# Designing a nanobody against ribonuclease VapC

The target is ribonuclease VapC from Pseudonocardiaceae.

Target sequence: MIYFDTSALVKLVRTEAETPDLRAWIEDRSGRRAVSSSLARVELIRAVRVEGDEAIRVATRVLVEIDQLPMTMDLLDAAGALPLLLKSLDAIHLASALRLRGDLDAFVAYDKKLLVAADEMGLPTASPGTSG

Starting nanobody, numbered sequentially along the chain: QVQLQESGGGLVQPGGSLRLSCAASGFDFDEYTMSWVRQAPGEGREWVSRIGPILGRTYYADSVKGRFTIARDNVKNTLYLLMDSLKSDDTAVYYCARGEENDLDEDEGDYWGQGTQVTVSS

The predicted pose of the binder on its target:
Amino acid sequence: MIYFDTSALVKLVRTEAETPDLRAWIEDRSGRRAVSSSLARVELIRAVRVEGDEAIRVATRVLVEIDQLPMTMDLLDAAGALPLLLKSLDAIHLASALRLRGDLDAFVAYDKKLLVAADEMGLPTASPGTSG
Amino acid sequence: QVQLQESGGGLVQPGGSLRLSCAASGFDFDEYTMSWVRQAPGEGREWVSRIGPILGRTYYADSVKGRFTIARDNVKNTLYLLMDSLKSDDTAVYYCARGEENDLDEDEGDYWGQGTQVTVSS
């Protein structure tokens, strides 16, 4: 499975500098399940809606193509208890990805603090198109 | 013009395998859901599988789940169907189609290939 943070999903809707490398990275891993949090239903649409109806349509298609983990009370409690300095929404993504770590091939994000936190918790981080 | 050209069909024994290919041109392949559809003699069209354009999520009809694998190569603009554990019931003409099973319009032939015959016979 590949977990995508919303920062990565935005690059699939809106072309950014990393988008070509991210698309190639995904293509090389065709057939692997794409997963995110159900939080992405809110974050992605709100992040791209200023771009207009076409961006919303593409974002909706992205959301149809991912498996979305529910934000159960147990998950939200785990996110709140993470021993890391993170924004609340980033903590929800990290907690969601941690539920999958035995089956997770990559945790894809572009937020520096989230990437550092995910790496410290032992997740296989990736940010295709960054020179590292 | 949208063009879809299937290949890789043939005669195979039960339990055998085939790989179908579909070369696509005349449209931005990486923007569309792509499907495989089949039609056995004397029957209507049966949707087999589809694959999404962005993250490659796959969907299968219950009749082929676990035996068939759909794949796409957005660089080569090519759709694939890997068929394993073939049965006589899989005998059909297989069509490559642009779109989902509910969006396919039979009257717009440029959204469909010419088909490739798969025959499973002992």

All structures and binding effects described here are computed predictions, not experimental measurements.

## 1. E31I

From what the model says, E31I likely diminishes binding. The binder's E31, in the CDR1 loop, has no stable target contact, and the isoleucine variant yields no reliable pose, so contacts cannot explain the loss. The starting sequence remains the template, the best design so far.

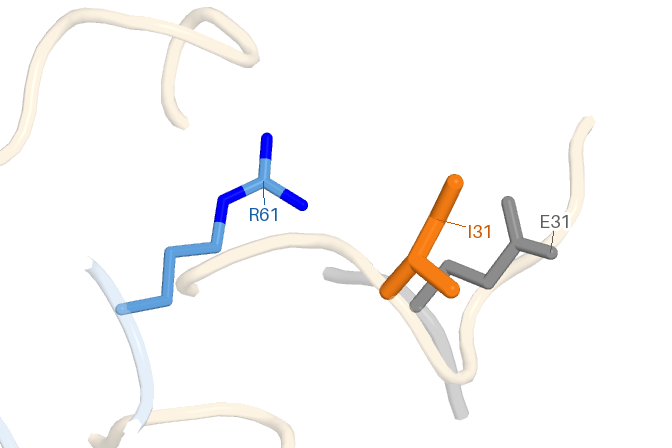
E31I beside target R61, with the old side chain gray, the new one orange and target residues blue. Each close-up shows one of several predicted models, with close polar atoms joined by dashes; a bond that most other predictions lack is treated as absent in the text.

## 2. G109F

There is reason to expect that G109F makes binding stronger. Neither glycine nor phenylalanine at this CDR3 position holds a target contact, so any benefit may be indirect, perhaps through loop shape. This variant becomes the template.

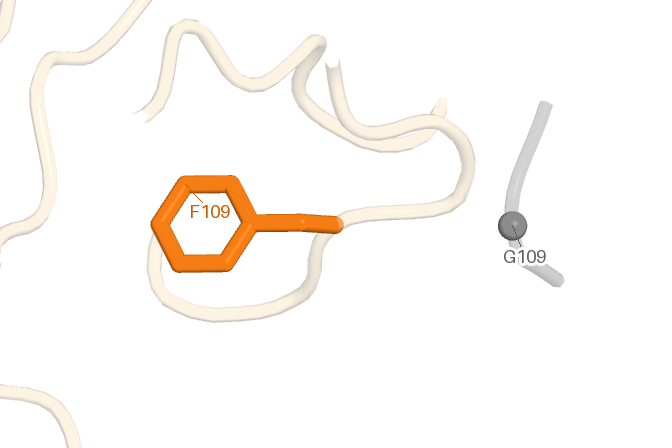
G109F, with the old binder overlaid on the new pose and no target residue near enough to draw.

## 3. D28N

Set against the template, D28N is predicted to roughly match it. The mutation removes a negative charge from CDR1, but neither side chain engages the target in this pose. It is not kept.

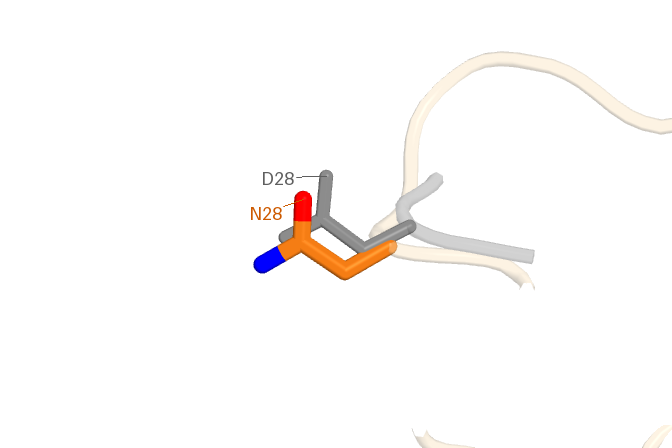
D28N, with no target residue close enough to show.

## 4. T33Q

T33Q is predicted to leave the binder about as potent at binding as before. Threonine at this CDR1 position only grazes target R61, and the longer glutamine does no more. The template stands.

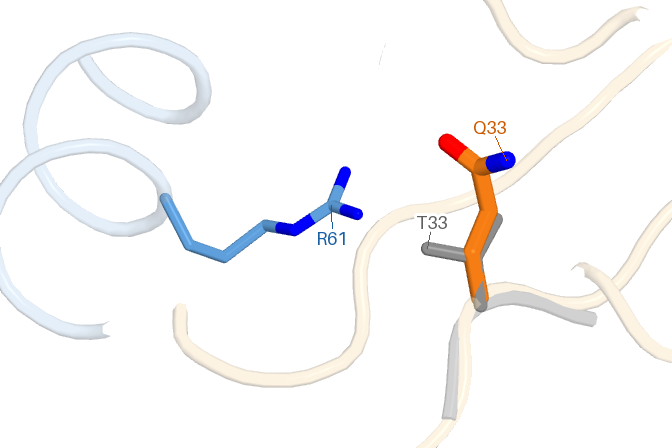
T33Q beside target R61.

## 5. R57E

According to the model, R57E likely diminishes binding greatly. The binder's R57, in CDR2, hydrogen-bonds to the backbone of target V64 and I66, rests against E65 and forms a salt bridge with D67. Glutamate gives no dependable pose, plausibly because it brings negative charge toward those two acidic residues. It is discarded.

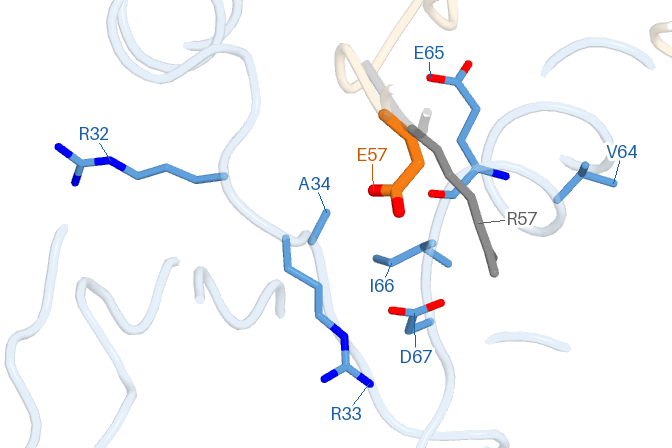
R57E among target residues including V64, E65, I66 and D67.

## 6. D28N/L55F/R57S/D103S

We can expect D28N/L55F/R57S/D103S to strengthen binding, and it becomes the template. In CDR2, L55 sits against target F4, L12, I26, A34 and E65. Phenylalanine keeps these and adds L9, V62 and I66, suggesting that it fills a hydrophobic pocket more completely.

The binder's S57 trades arginine's contacts for a backbone hydrogen bond to target E65. Its N28 stays unengaged, and S103 brushes target V64. The pose shifts, bringing hydrogen bonds to target G31 and D67 and ending the framework's contacts with target E27, including a close approach of like charges. No single mutation can take the credit.

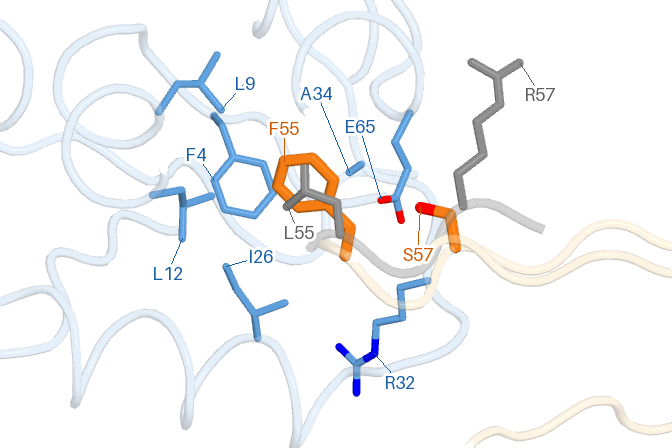
L55F and R57S with target F4, L9, L12, I26, R32, A34 and E65.

## 7. E31I/G52T/E100K

E31I/G52T/E100K is predicted to outperform the template, and replaces it. Where the binder's E31 only grazes target R61, I31 lies against R57, V58 and R61 on a target helix; arginine's hydrocarbon stem can suit a nonpolar neighbor. In CDR2, T52 adds packing and a hydrogen bond to target E65, which glycine scarcely reaches. K100, in CDR3, holds no contact.

As the pose shifts, binder N28, Y32 and T33 gain hydrogen bonds to target E54, R57 and R61, respectively. E31I is unfavorable alone in variant 1, so either its context matters or its companions outweigh it.

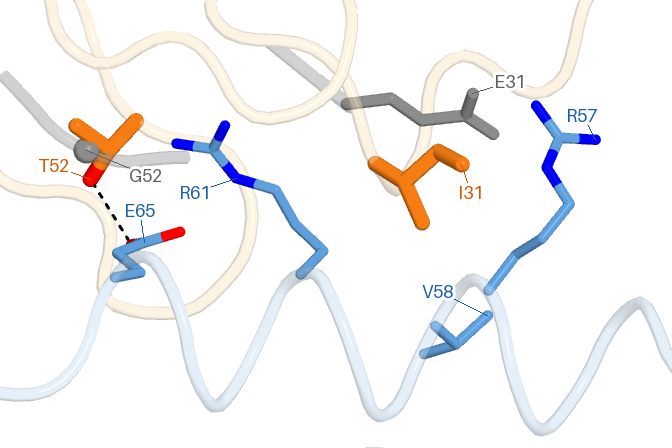
E31I and G52T with target R57, V58, R61 and E65.

## 8. N28T/I31D/T52G/F55I

N28T/I31D/T52G/F55I is predicted to render the binder far less potent at binding. Binder positions 28 and 52 lose their hydrogen bonds to target E54 and E65, and D31 exchanges helix packing for a backbone hydrogen bond to target R61. The smaller I55 no longer reaches target V62 or I66. The pose shifts, and these losses cannot be weighed separately. The template stays.

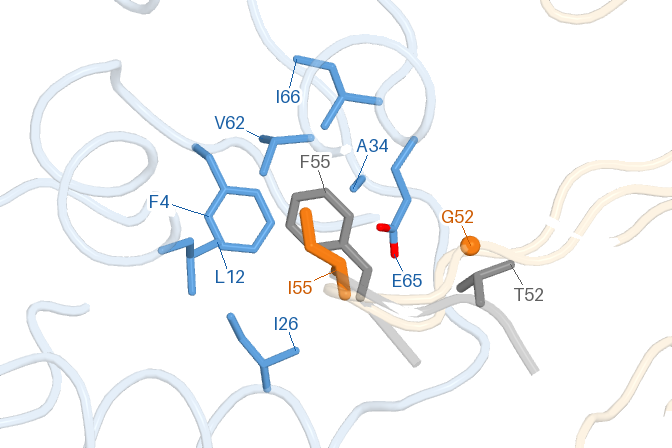
F55I and T52G with target residues including F4, V62, E65 and I66.

## 9. L104V

The model suggests that L104V likely diminishes binding. In CDR3, L104 leans on target V64, which the shorter valine apparently cannot reach. The binder's N102 also loses V64, and its E101 switches salt bridges from target R57 to R61, so the change seems to spread along the loop. Leucine stays.

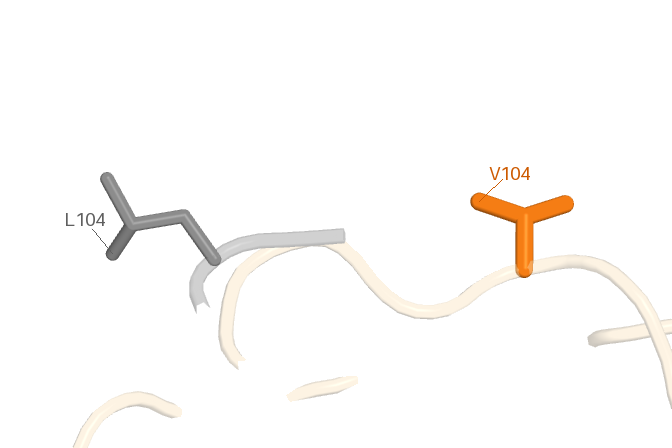
L104V, with the old binder overlaid on the new pose and no target residue near enough to draw.

## 10. N28T/I54L/S103R

There is reason to expect much weaker binding from N28T/I54L/S103R. In CDR2, I54 nestles against target R61, V62 and E65, whereas its differently branched isomer leucine keeps only the V62 packing. Binder positions 28 and 103 lose their hydrogen bonds to target E54 and R61. New CDR2 bonds to target S30, G31 and R32 evidently do not compensate, and the variant is dropped.

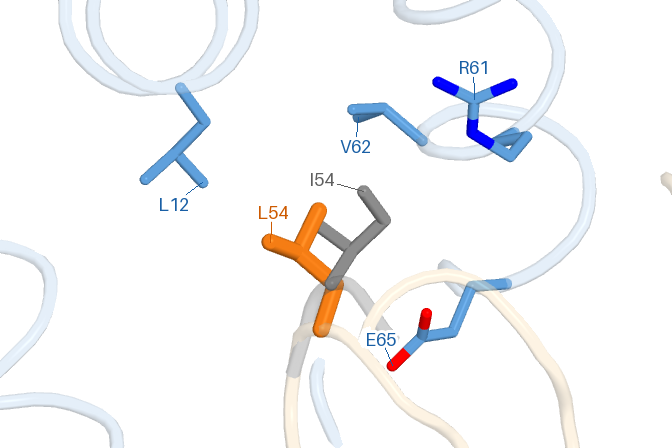
I54L with target L12, R61, V62 and E65.

## 11. N28D/T33E/T52I/S57L

In the predictions, N28D/T33E/T52I/S57L underperforms the template, which stays. The binder's E33 gains a salt bridge with target R61, and its L57 settles against target G31. However, binder D28 puts a like charge beside target E54 in place of a hydrogen bond, and I52 lacks a hydroxyl to bond with target E65. These costs probably outweigh the gains.

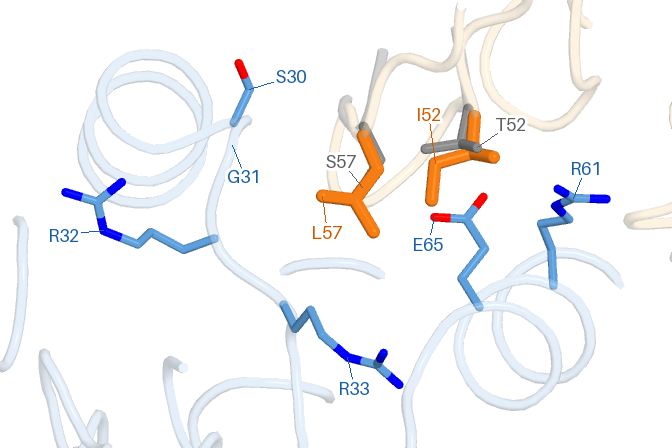
T52I and S57L with target residues including S30, G31, R61 and E65.

## 12. N28D/Y32W/N102Y/L104I

N28D/Y32W/N102Y/L104I is expected to make the nanobody a far less potent binder. CDR1 positions 28 and 32 lose their hydrogen bonds to target E54 and R57. In CDR3, packing against target V64 dwindles to a graze for Y102 and disappears for I104. The pose shifts, perhaps because the new shapes fit poorly, and nothing is carried forward.

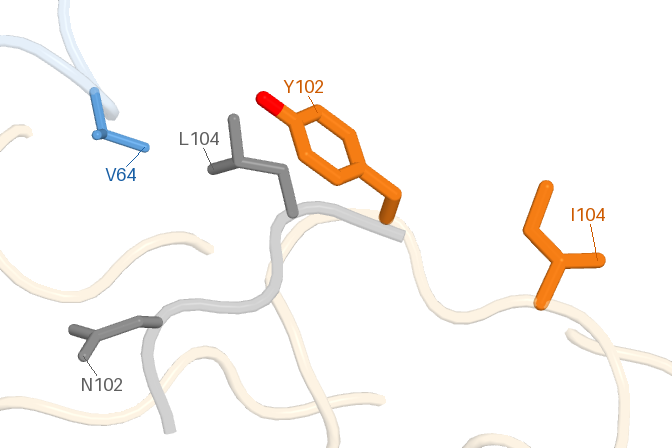
N102Y and L104I near target V64, with the old binder overlaid on the new pose.

## 13. N28T

From what the model says, N28T likely diminishes binding sharply. The hydrogen bond to target E54 disappears, and binder I31 comes away from target V58 and R61. Threonine is also polar, but its hydroxyl has less reach than asparagine's amide, which appears to anchor CDR1. This mutation alone could explain much of the decline in variants 8 and 10. Asparagine stays.

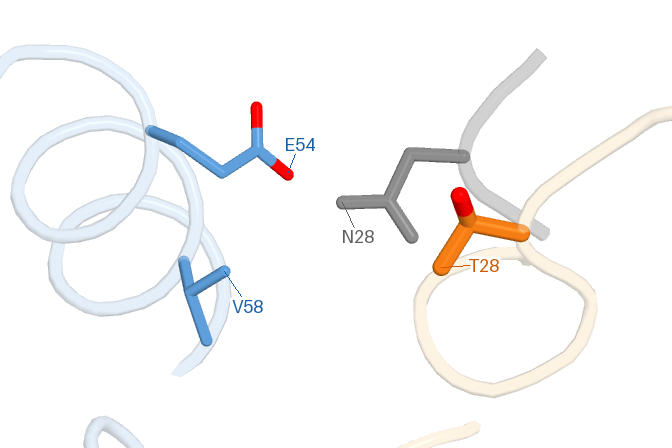
N28T with target E54 and V58.

## 14. E101Y

We can expect E101Y to weaken binding. The CDR3 glutamate forms a salt bridge with target R57; tyrosine instead lies against that arginine and hydrogen-bonds to its backbone. Meanwhile, binder I31 and Y32 lose contacts with target R61 and R57, respectively. Charge pairing seems more useful here than aromatic bulk, and glutamate is retained.

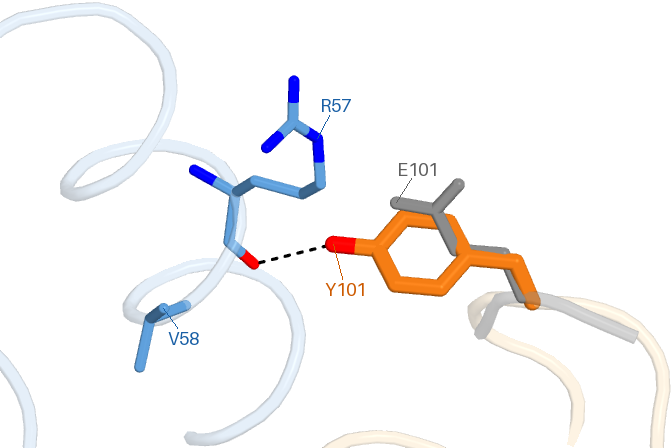
E101Y with target R57 and V58.

## 15. Y32S/I54L/S103D

Y32S/I54L/S103D is computed to fall far short of the template. The binder's short S32 loses tyrosine's hydrogen bond to target R57, while L54 and D103 both lose hold of target R61. The unchanged N28 also loses target E54, and I31 loses target V58 and R61, suggesting a broad loosening along the helix. The variant is set aside.

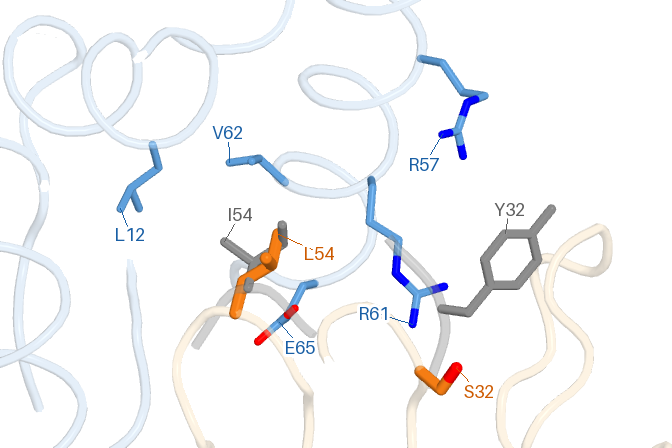
I54L and Y32S with target L12, R57, R61, V62 and E65.

## 16. N28D/I31L/N102S

N28D/I31L/N102S is predicted to render binding less potent. The binder's D28 makes no bond to target E54, its L31 only skims target R61 instead of lying along the helix, and its S102 loses target V64. As in several other weakened variants, binder G56 gains bonds to target S30 and G31 without rescuing the outcome. The template is unchanged.

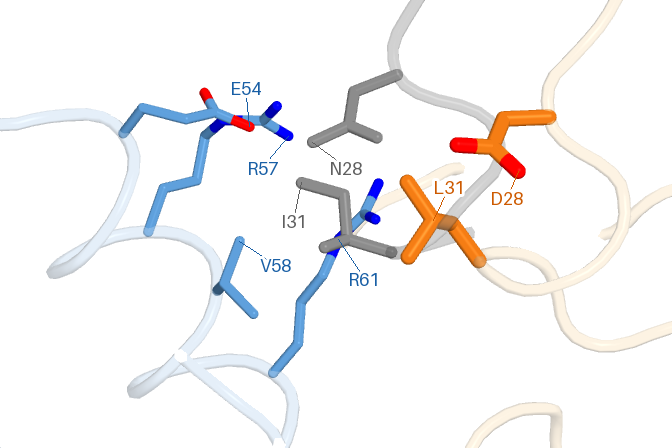
I31L and N28D with target E54, R57, V58 and R61.

## 17. T33Q

By the model's account, T33Q likely enhances binding, and it becomes the template. The binder's T33 hydrogen-bonds to target R61, whereas glutamine merely brushes it, so the contacts do not explain the gain. The same mutation is roughly neutral in variant 4, suggesting that its effect depends on the surrounding sequence.

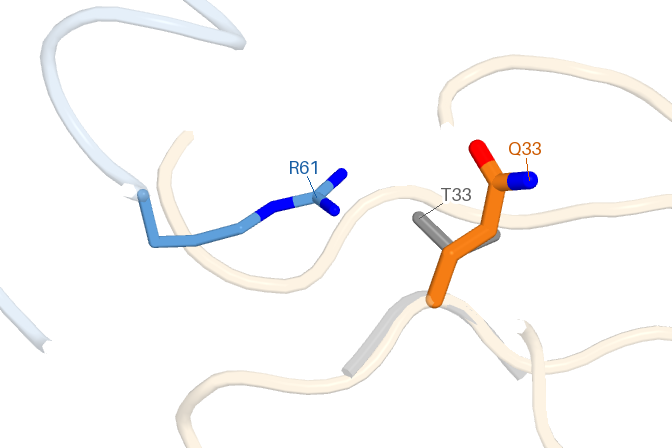
T33Q next to target R61.

## 18. Y32R/F55M/S57G/S103T

There is reason to expect that Y32R/F55M/S57G/S103T makes binding much weaker. Flexible methionine at binder position 55 loses phenylalanine's packing with target I26 and V62, and T103 loses the backbone hydrogen bond to target R61. Binder positions 32 and 57 have only glancing contacts beforehand, so the other two are likelier causes, though none is isolated. The template stands.

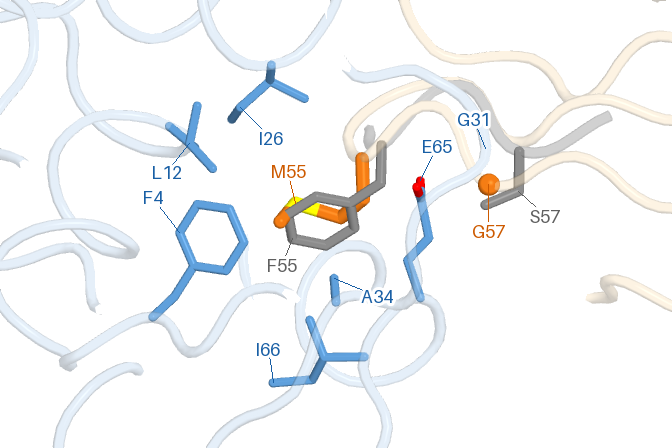
F55M and S57G with target F4, L12, I26, G31, A34, E65 and I66.

## What this target wants from a binder

The best design is variant 17, predicted to bind far better than the start, with a confidently modelled interface. It carries D28N/E31I/T33Q/G52T/L55F/R57S/E100K/D103S/G109F.

Final sequence: QVQLQESGGGLVQPGGSLRLSCAASGFNFDIYQMSWVRQAPGEGREWVSRITPIFGSTYYADSVKGRFTIARDNVKNTLYLLMDSLKSDDTAVYYCARGKENSLDEDEFDYWGQGTQVTVSS

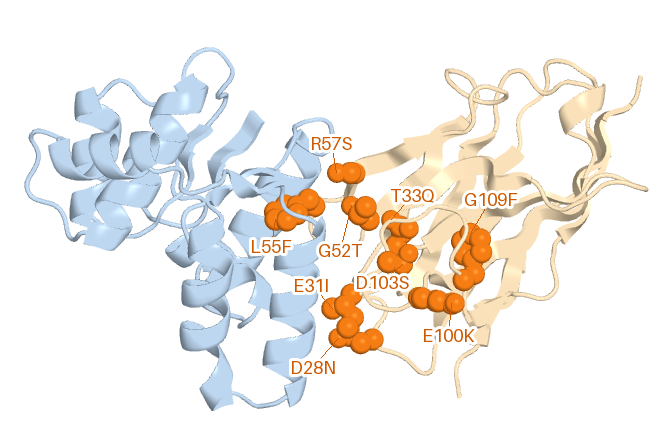
The final complex, with the target pale blue, the binder pale orange and side chains that differ from the start as orange spheres.

In CDR2, the predictions favor an aromatic F55 in the hydrophobic pocket around target F4, L12, I26, A34, V62 and I66, with P53 and I54 packed alongside. Target E65 takes hydrogen bonds from the binder's small, polar T52 and from the backbone at positions 54 and 55.

In CDR1, they favor an amide at position 28 for target E54 and isoleucine at 31 against target V58 and R61. In CDR3, they favor an acidic E101 opposite target R57, a small S103 whose backbone bonds to target R61, and N102 and L104 against target V64. Binder Q33 and F109 help for reasons the contacts do not reveal.

The predictions argue against an acid at binder position 57 and, once CDR1 is engaged, against replacing N28, swapping E101 for tyrosine or shortening L104. I54L, I31L and nonaromatic replacements for F55 also look unfavorable, though they are tested only in combinations. Even seemingly conservative mutations deserve caution at these positions.